Biochemist: The target is a glutaredoxin from Paenibacillaceae: MTLSAKVEVFVDGSPRCEDVVRQVKELACSKCEVIVYNLNDPISIANMANKASDYGIENFPAVTINGKLVEIDKLKNVKASHS

The starting minibinder is: SRATERRWYRAVVRETERMVEEAEDEDGEASPREAEELAEELIRMVAALRRRYGVSYRVMFAVVRIIGEVAEGAEGKSRREILREVIRRVRRQ

Structure prediction before any mutation:
């Protein structure tokens, strides 16, 4: 099993998106790669265009782990269960 | 809606045509960097129009993919030719 994960966070710059980025960075393991794609950046938009279609992303914010969509509401539950 | 999407596509074409008119005196072939910069300019315009018209991100990304493909295939083409190719492909949507 891979000990590292590629975590991709797709955001539009809203306050909720900033909260999601913070949550993901807090939860990510030290060996995880966290990449943030922002709709306010043309380079990010270009990079995410194929990924959004391939991953089935229709709404922002969105989080994927190794190319699979993650339910964002469950991120808080995972952190709470670690306490 | 489909009607909103059609209006948005028309707006993208119209704004791209304006960019062709502005580039009328630029005859040289675009470097790869210049083609990339043009793609970024087009993507900013497309994103602004998406916000104005409210089309889905999926529809916007379809056009962004066209822009990227045209920019990657821009070898030997002027800015005007690149823009016209974008127009041609967007009209087929």
């Amino acid at each position: 099993m891979t000990l590292s994960a590629k975590v991709e966070v797709f955001v539009d710059g809203s306050p909720r998106c900033e909260d999601v980025v913070r949550q993901v960075k807090e939860l990510a393991c030290s060996k995880c790669e966290v990449i943030v794609y922002n709709l306010n950046d043309p380079i990010s938009i270009a990079n995410m265009a194929n990924k959004a279609s391939d991953y089935g992303i229709e709404n922002f914010p969105a989080v994927t782990i190794n190319g699979k969509l993650v339910e964002i509401d469950k991120l808080k539950n995972v952190k709470a269960s670690h306490s | 809606s489909r009607a909103t999407e059609r209006r948005w596509y028309r707006a993208v074409v119209r704004e791209t045509e304006r960019m062709v008119e502005e580039a009328e005196d630029e005859d040289g072939e675009a470097s790869p960097r210049e083609a990339e910069e043009l793609a970024e300019e087009l993507i900013r315009m497309v994103a602004a129009l998406r916000r104005r018209y409210g089309v889905s991100y999926r529809v916007m990304f379809a056009v962004v993919r066209i822009i990227g493909e045209v920019a990657e295939g821009a070898e030997g083409k002027s800015r005007r030719e690149i823009l016209r190719e974008v127009i041609r492909r967007v009209r087929r949507q």

Every structure and binding effect we discuss is computed, not measured.

Take F61L+V64A. The binder's Phe61 contacts target Leu39, Ile45, Met48, Ala49, Ala52 and Phe60, while its Val64 meets Ile45 and Ala49. How should this variant rank against the starting design, our reference?

Structural biologist: Far below it in predicted binding, with no reliable pose. Both substitutions shrink side chains on a largely hydrophobic patch, probably leaving it underfilled.

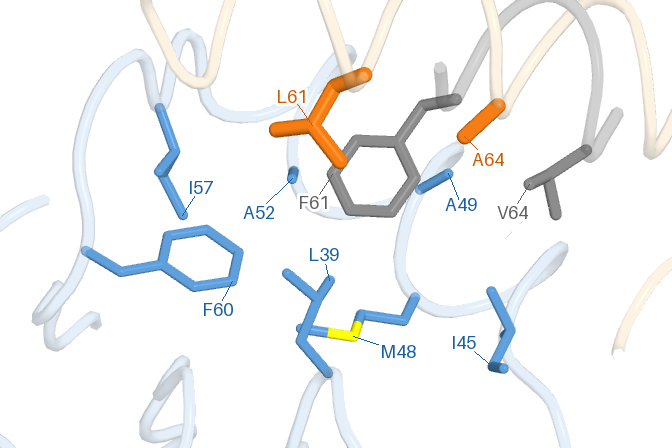
F61L+V64A near target Leu39, Ile45, Ala49 and Phe60, with old side chains gray, new ones orange and target residues blue. Throughout, dashed lines are the polar contacts of just the one model drawn; only those that persist from model to model count as bonds in the text.

Biochemist: In I43L+R65S, the binder's Ile43 starts against target Pro42, Ile45 and Ala46, and its Arg65 against Ala49 and Asn50. Is this a poorer binder?

Structural biologist: Yes, it is predicted to be poorer, and its placement is uncertain. Leucine branches differently and serine lacks arginine's reach, so either could loosen the fit.

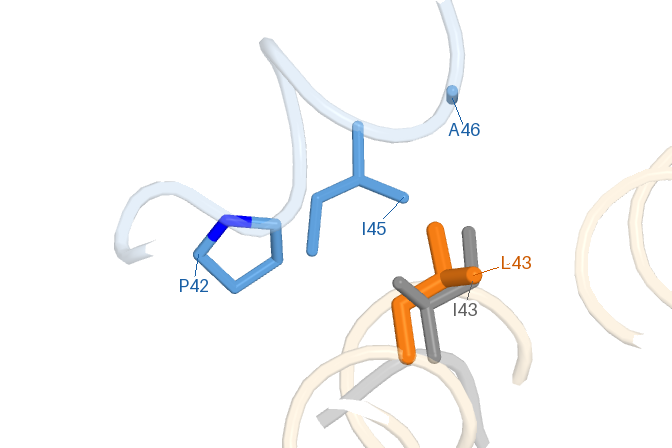
I43L beside target Pro42, Ile45 and Ala46.

Biochemist: Does E40L+V64I disrupt association? The binder's Glu40 grazes target Pro42 and Ile43, and its Val64 lies on Ile45 and Ala49.

Structural biologist: No, predicted association is about the same, so the reference stays. Leu40 meets its two neighbours more fully, Ile64 keeps valine's partners, and binder Tyr57 gains a hydrogen bond to target Asp12. Added contact need not bring a benefit.

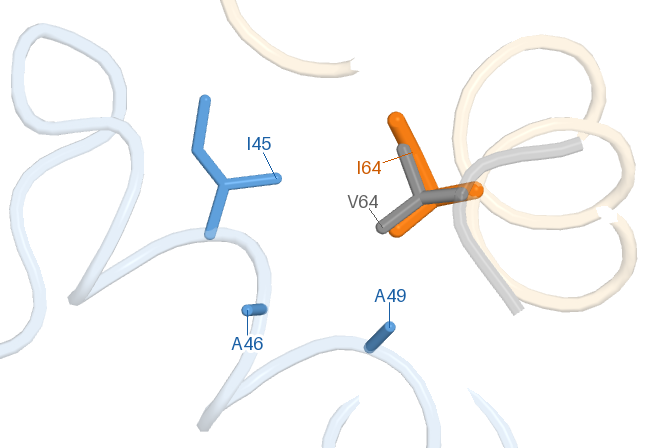
V64I beside target Ile45, Ala46 and Ala49.

Biochemist: How does E40K+R58M change binding? It replaces that same Glu40, and the binder's Arg58, which has no lasting target contact.

Structural biologist: It boosts predicted binding and becomes the reference. Met58 reaches target Ile57, Glu58 and Phe60, while Lys40 makes no persistent contact. Binder Arg65 gains target Ser53, and Phe61 loses Ile45. Methionine's flexible, nonpolar chain plausibly suits that loop, though the charge reversal at 40 may also contribute.

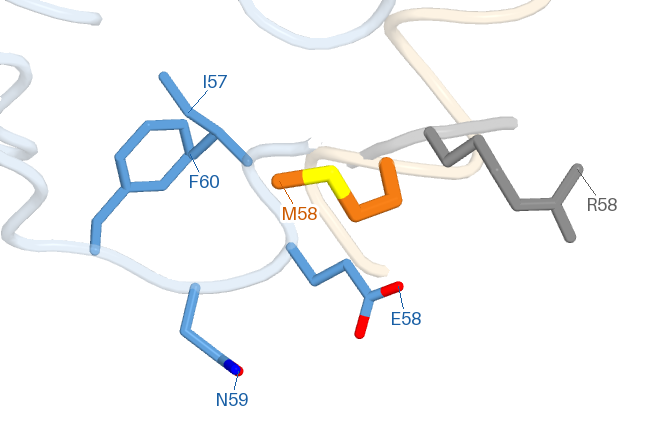
R58M beside target Ile57, Glu58, Asn59 and Phe60.

Biochemist: Where does M60G+F61H rank? The binder's Met60 brushes target Ile45, and its Phe61 now sits among Leu39, Met48, Ala49, Ala52 and Phe60.

Structural biologist: Far below the reference, the prediction says, and no clear binding mode emerges. Histidine brings polar nitrogens into a greasy site, and glycine may destabilize the binder's third helix.

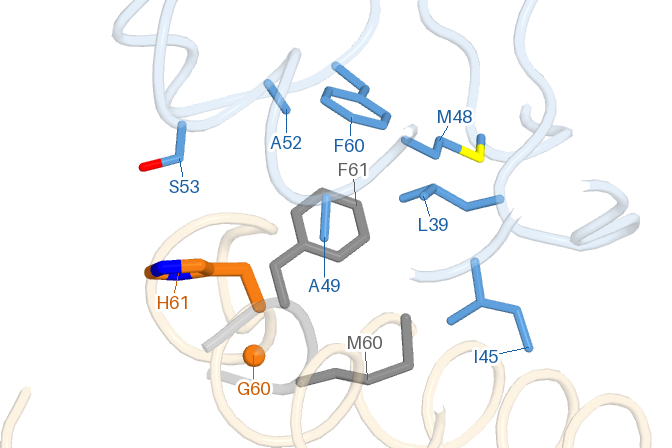
M60G+F61H near target Leu39, Ile45, Met48 and Phe60.

Biochemist: A39M changes a residue in the binder's second helix that makes no regular target contact. Is the variant a poorer binder?

Structural biologist: No, it is a better binder in the model, and we carry it forward. Met39 just skims target Ile43. Binder Lys40 now rests against target Pro42 and Ile43, while Met58 loses Ile57. The longer side chain may help seat this edge of the interface.

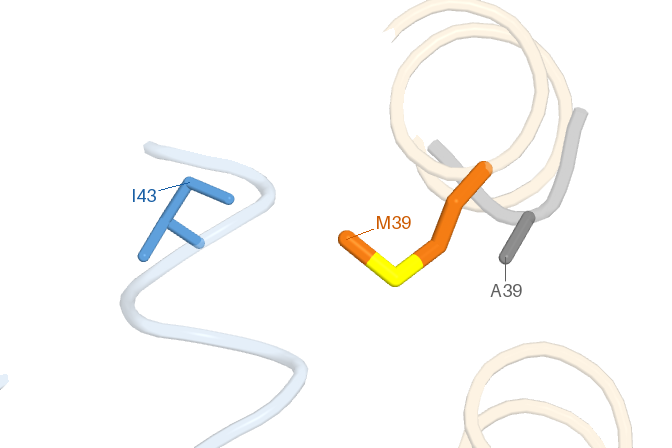
A39M beside target Ile43.

Biochemist: The binder's Tyr57 leans on target Leu39 and Phe60. Does Y57V disrupt association?

Structural biologist: Yes, predicted association suffers greatly, and the binder shifts. Val57 meets the target loop from Ile57 to Phe60, with a backbone-to-backbone hydrogen bond to Glu58. Binder Arg50 bonds to target Asn59, but binder Ile43 leaves Pro42 and Ile45 for Leu39. In this design, the tyrosine seems to help hold the orientation.

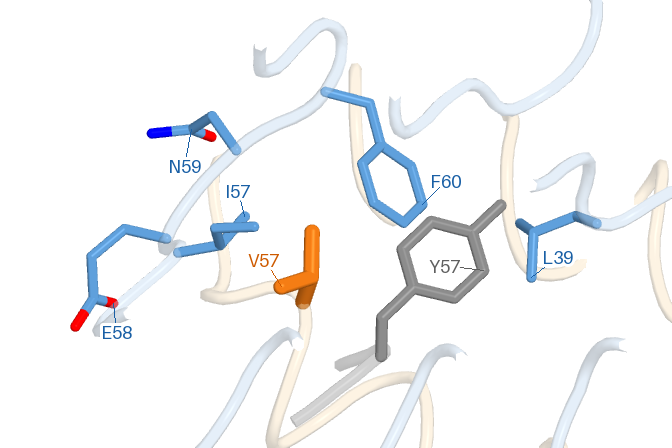
Y57V near target Leu39, Ile57, Glu58, Asn59 and Phe60.

Biochemist: What does A71F+R79L do to binding? Neither Ala71, in the binder's third helix, nor Arg79, in its fourth, engages the target.

Structural biologist: It leaves predicted binding about as it is, and the reference stands. Neither new side chain engages the target either, which probably explains it. Binder Ile43 and Val64 lose target Ala46, and Arg65 loses Asn50, at no evident cost.

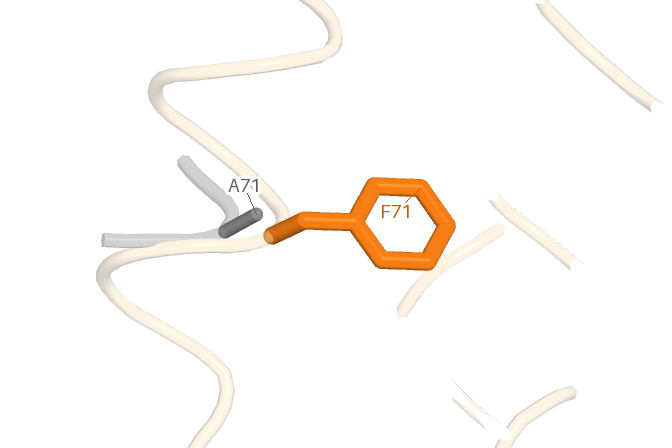
A71F, with no target residue close enough to be drawn.

Biochemist: Y57Q+F61V replaces both binder rings that touch target Leu39 and Phe60. How should it rank?

Structural biologist: Far below the reference in computed binding, without a dependable pose. Polar glutamine and small valine probably cannot cover the surface that the two rings bury.

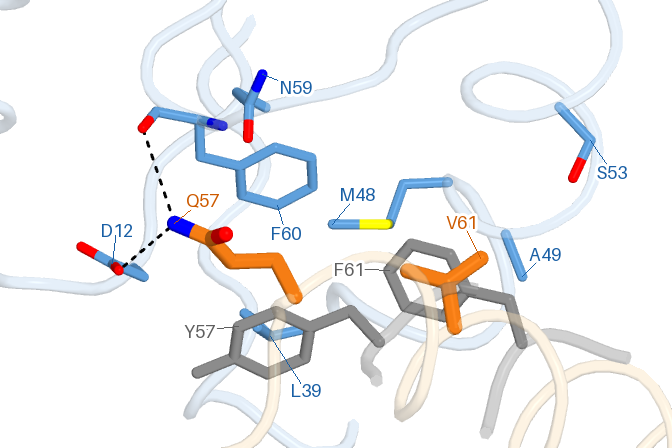
Y57Q+F61V near target Leu39, Met48, Ala49 and Phe60.

Biochemist: F61Y+V64W alters the binder's Phe61, in its hydrophobic site, and Val64, currently on target Ile45, Ala46 and Ala49. Is this a poorer binder?

Structural biologist: Yes, far poorer by prediction, and the pose moves. Tyr61 loses target Leu39 and Met48, gains Ser53 and hydrogen-bonds to the backbone of Ile57. Trp64 now covers Leu39, Ile45 and Phe60, while binder Tyr57 loses Leu39. The added bulk may push the helix out of its seat.

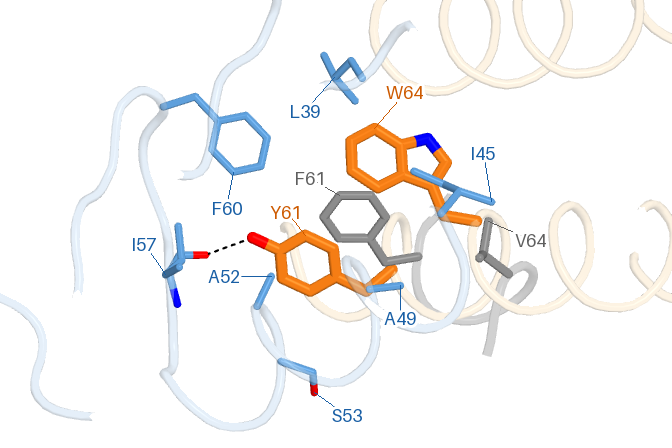
F61Y+V64W near target Leu39, Ile45, Ser53, Ile57 and Phe60.

Biochemist: Does R44K+F61N disrupt association? The binder's Arg44 touches target Pro42, and its Phe61 spans the site from Leu39 to Phe60.

Structural biologist: Yes, severely in the prediction, which finds no convincing arrangement. Lysine keeps the charge, so I suspect the small, polar asparagine, though the pair cannot be separated here.

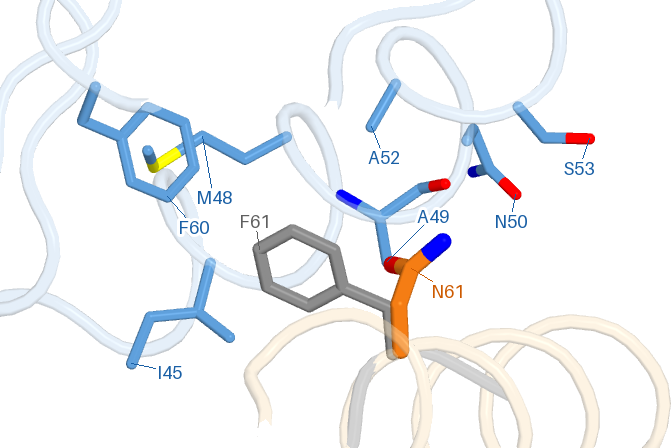
F61N near target Met48, Ala49, Ala52 and Phe60, with the variant laid onto the earlier design's pose.

Biochemist: How does I43E change binding? That binder isoleucine nestles against target Pro42, Ile45 and Ala46.

Structural biologist: It sharply erodes predicted binding, and the pose becomes uncertain. This substitution stands alone, so the effect belongs to position 43. A carboxylate there would probably shed water with no charged partner to compensate.

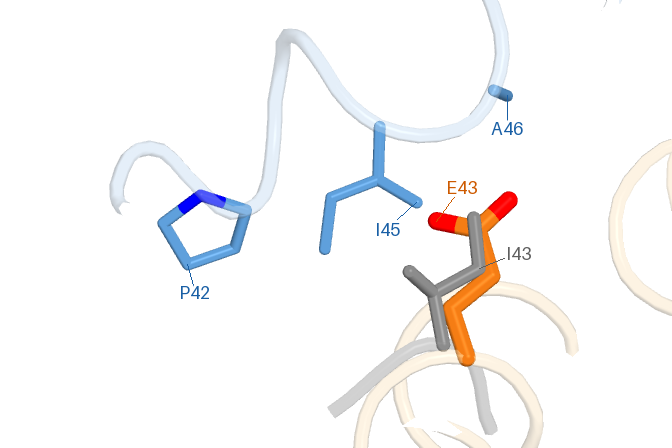
I43E beside target Pro42, Ile45 and Ala46.

Biochemist: In E5R+G68N, neither Glu5, in the binder's first helix, nor Gly68, in its third, has a stable target contact. Where does it rank?

Structural biologist: Above the reference in predicted binding, so it takes over. Asn68 rests against target Ala46 and hydrogen-bonds to its backbone and to Asn50, while binder Val64 gives up Ala46. Arg5 stays clear of the target. A short amide meeting polar partners is the likelier explanation, but neither substitution appears alone.

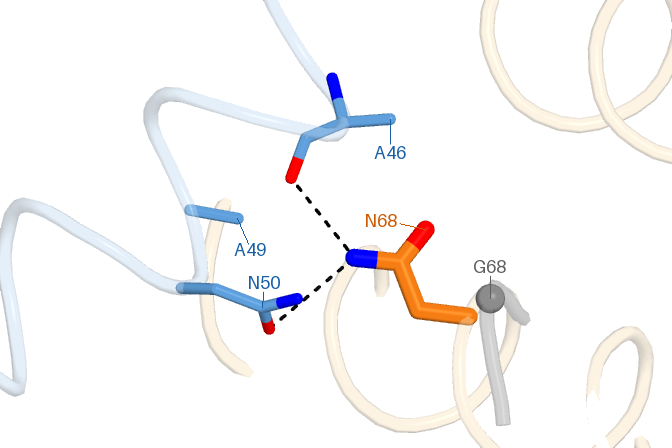
G68N beside target Ala46, Ala49 and Asn50.

Biochemist: Is Y57F+V64M a poorer binder? The binder's Tyr57 contacts target Leu39 and Phe60, and its Val64 contacts Ile45 and Ala49.

Structural biologist: Yes, it is expected to be far poorer, with no trustworthy pose. Methionine may be too long where valine and isoleucine fit, although the missing tyrosine hydroxyl could also matter.

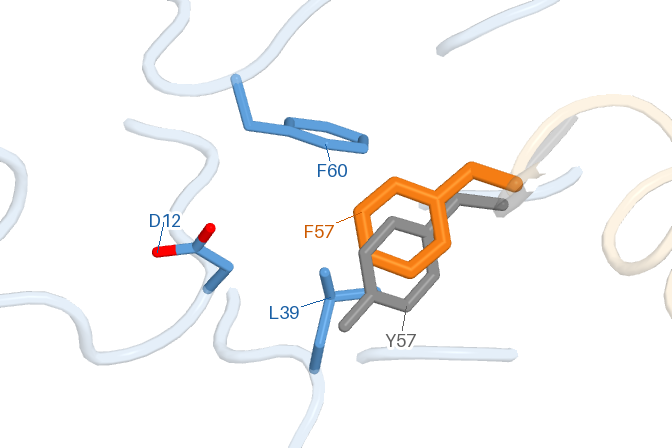
Y57F near target Asp12, Leu39 and Phe60, with the variant laid onto the earlier design's pose.

Biochemist: R44Y+F61Y changes the binder's Arg44, on target Pro42, and Phe61, still among Leu39, Met48, Ala49, Ala52 and Phe60. Is association disrupted?

Structural biologist: Yes, heavily in the model, and the binder has no well-defined placement. Both variants with Tyr61 fare badly, suggesting that the site dislikes a hydroxyl, but each carries a second substitution.

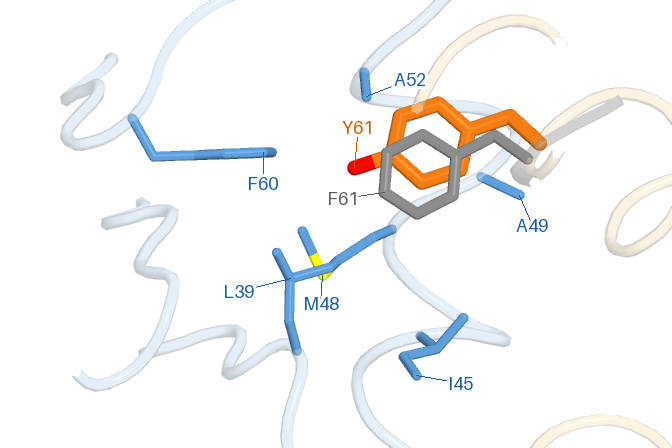
F61Y among target Leu39, Ile45, Met48, Ala49, Ala52 and Phe60.

Biochemist: What does E34A+Y57V do? The binder's Glu34 has no sustained target contact, and its Tyr57 lies against target Leu39 and Phe60.

Structural biologist: It leaves predicted binding roughly unchanged, so we keep the reference. Val57 retains both partners, and Ala34 stays out of contact. The same valine was very costly earlier, but this variant also has Arg5, Ala34 and Asn68. Perhaps the hydrogen bonds from Asn68 steady the pose enough to tolerate it.

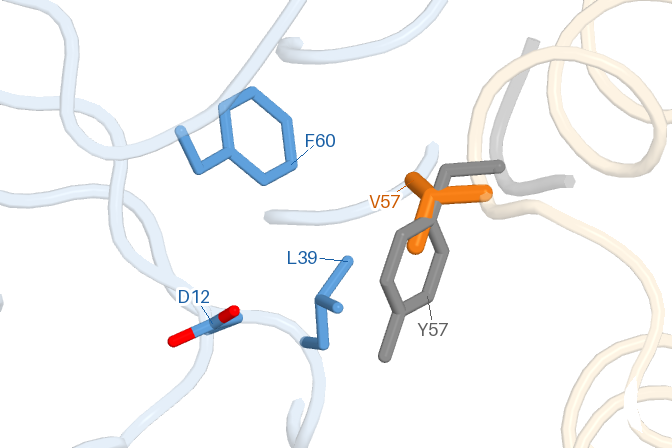
Y57V near target Asp12, Leu39 and Phe60.

Biochemist: How should A47I+M60I rank? The binder's Ala47 lightly touches target Ile45, and its Met60 skims Leu39 and Ile45.

Structural biologist: Far below the reference in modelled binding. Ile47 presses against target Ile45, while Ile60 loses contact. Those small changes hardly explain so large a drop, though two branched side chains might disturb how the binder's helices fit together.

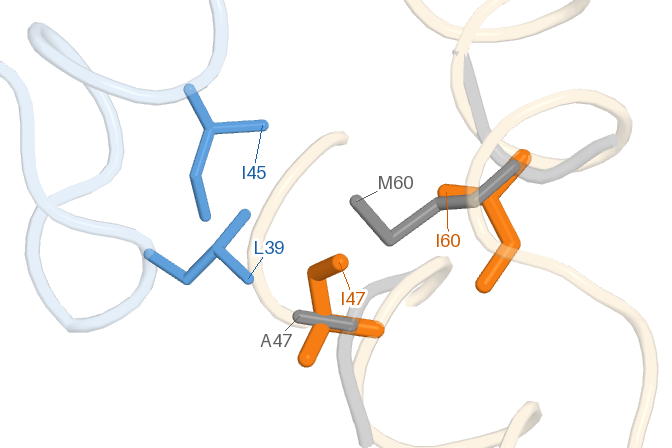
A47I+M60I near target Leu39 and Ile45.

Biochemist: I43G+F61K replaces the binder's Ile43, on target Pro42, Ile45 and Ala46, and its Phe61, in the site around Met48 and Phe60. Is this a poorer binder?

Structural biologist: Yes, far poorer in the prediction, with no credible pose. Glycine removes one hydrophobic anchor and lysine puts a charge in place of another, so both probably hurt.

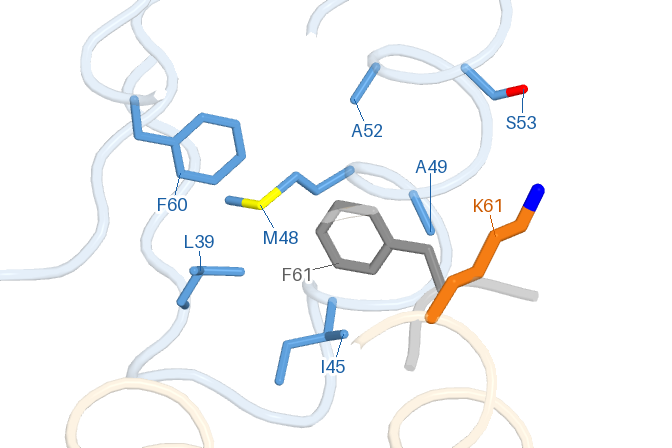
I43G+F61K, showing Lys61 near target Leu39, Met48, Ala49 and Phe60.

Biochemist: Which design is best overall?

Structural biologist: The one carrying E5R+A39M+E40K+R58M+G68N. It is predicted to bind far better than the start, and its interface is modelled with confidence. Its sequence is: SRATRRRWYRAVVRETERMVEEAEDEDGEASPREAEELMKELIRMVAALRRRYGVSYMVMFAVVRIINEVAEGAEGKSRREILREVIRRVRRQ

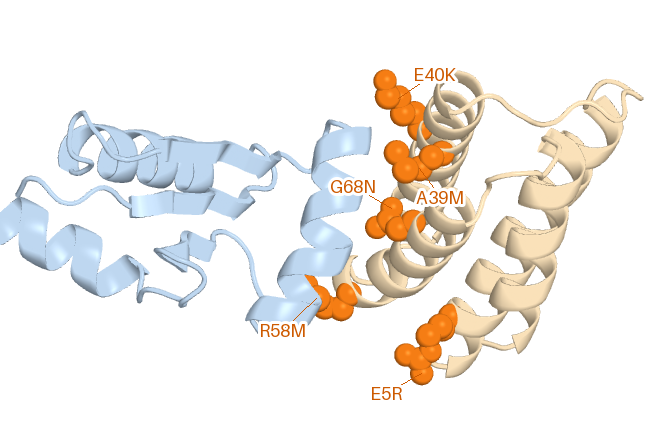
The final complex, with the target pale blue, the binder pale orange and side chains that differ from the start as orange spheres.

Biochemist: So what does this target want from a binder?

Structural biologist: The predictions favor a close hydrophobic fit from the binder's second and third helices. They favor phenylalanine at 61, against target Leu39, Met48, Ala49, Ala52 and Phe60, and isoleucine at 43, against Pro42, Ile45 and Ala46. Position 64 suits valine or isoleucine over target Ile45 and Ala49. Tyrosine is the safer choice at 57, where tolerance of valine depends on the rest of the design.

Around that core, the predicted gains come with methionine at binder positions 39 and 58, lysine at 40, and an asparagine at 68 that bonds to target Ala46 and Asn50. Only Met39 earns its credit alone. Binder Arg44 and Arg65 remain against target Pro42 and Ala49, respectively.

The predictions argue against a negative charge at binder position 43 and, on the evidence of paired substitutions, against replacing Phe61, putting alanine, methionine or tryptophan at 64, or placing isoleucine at both 47 and 60.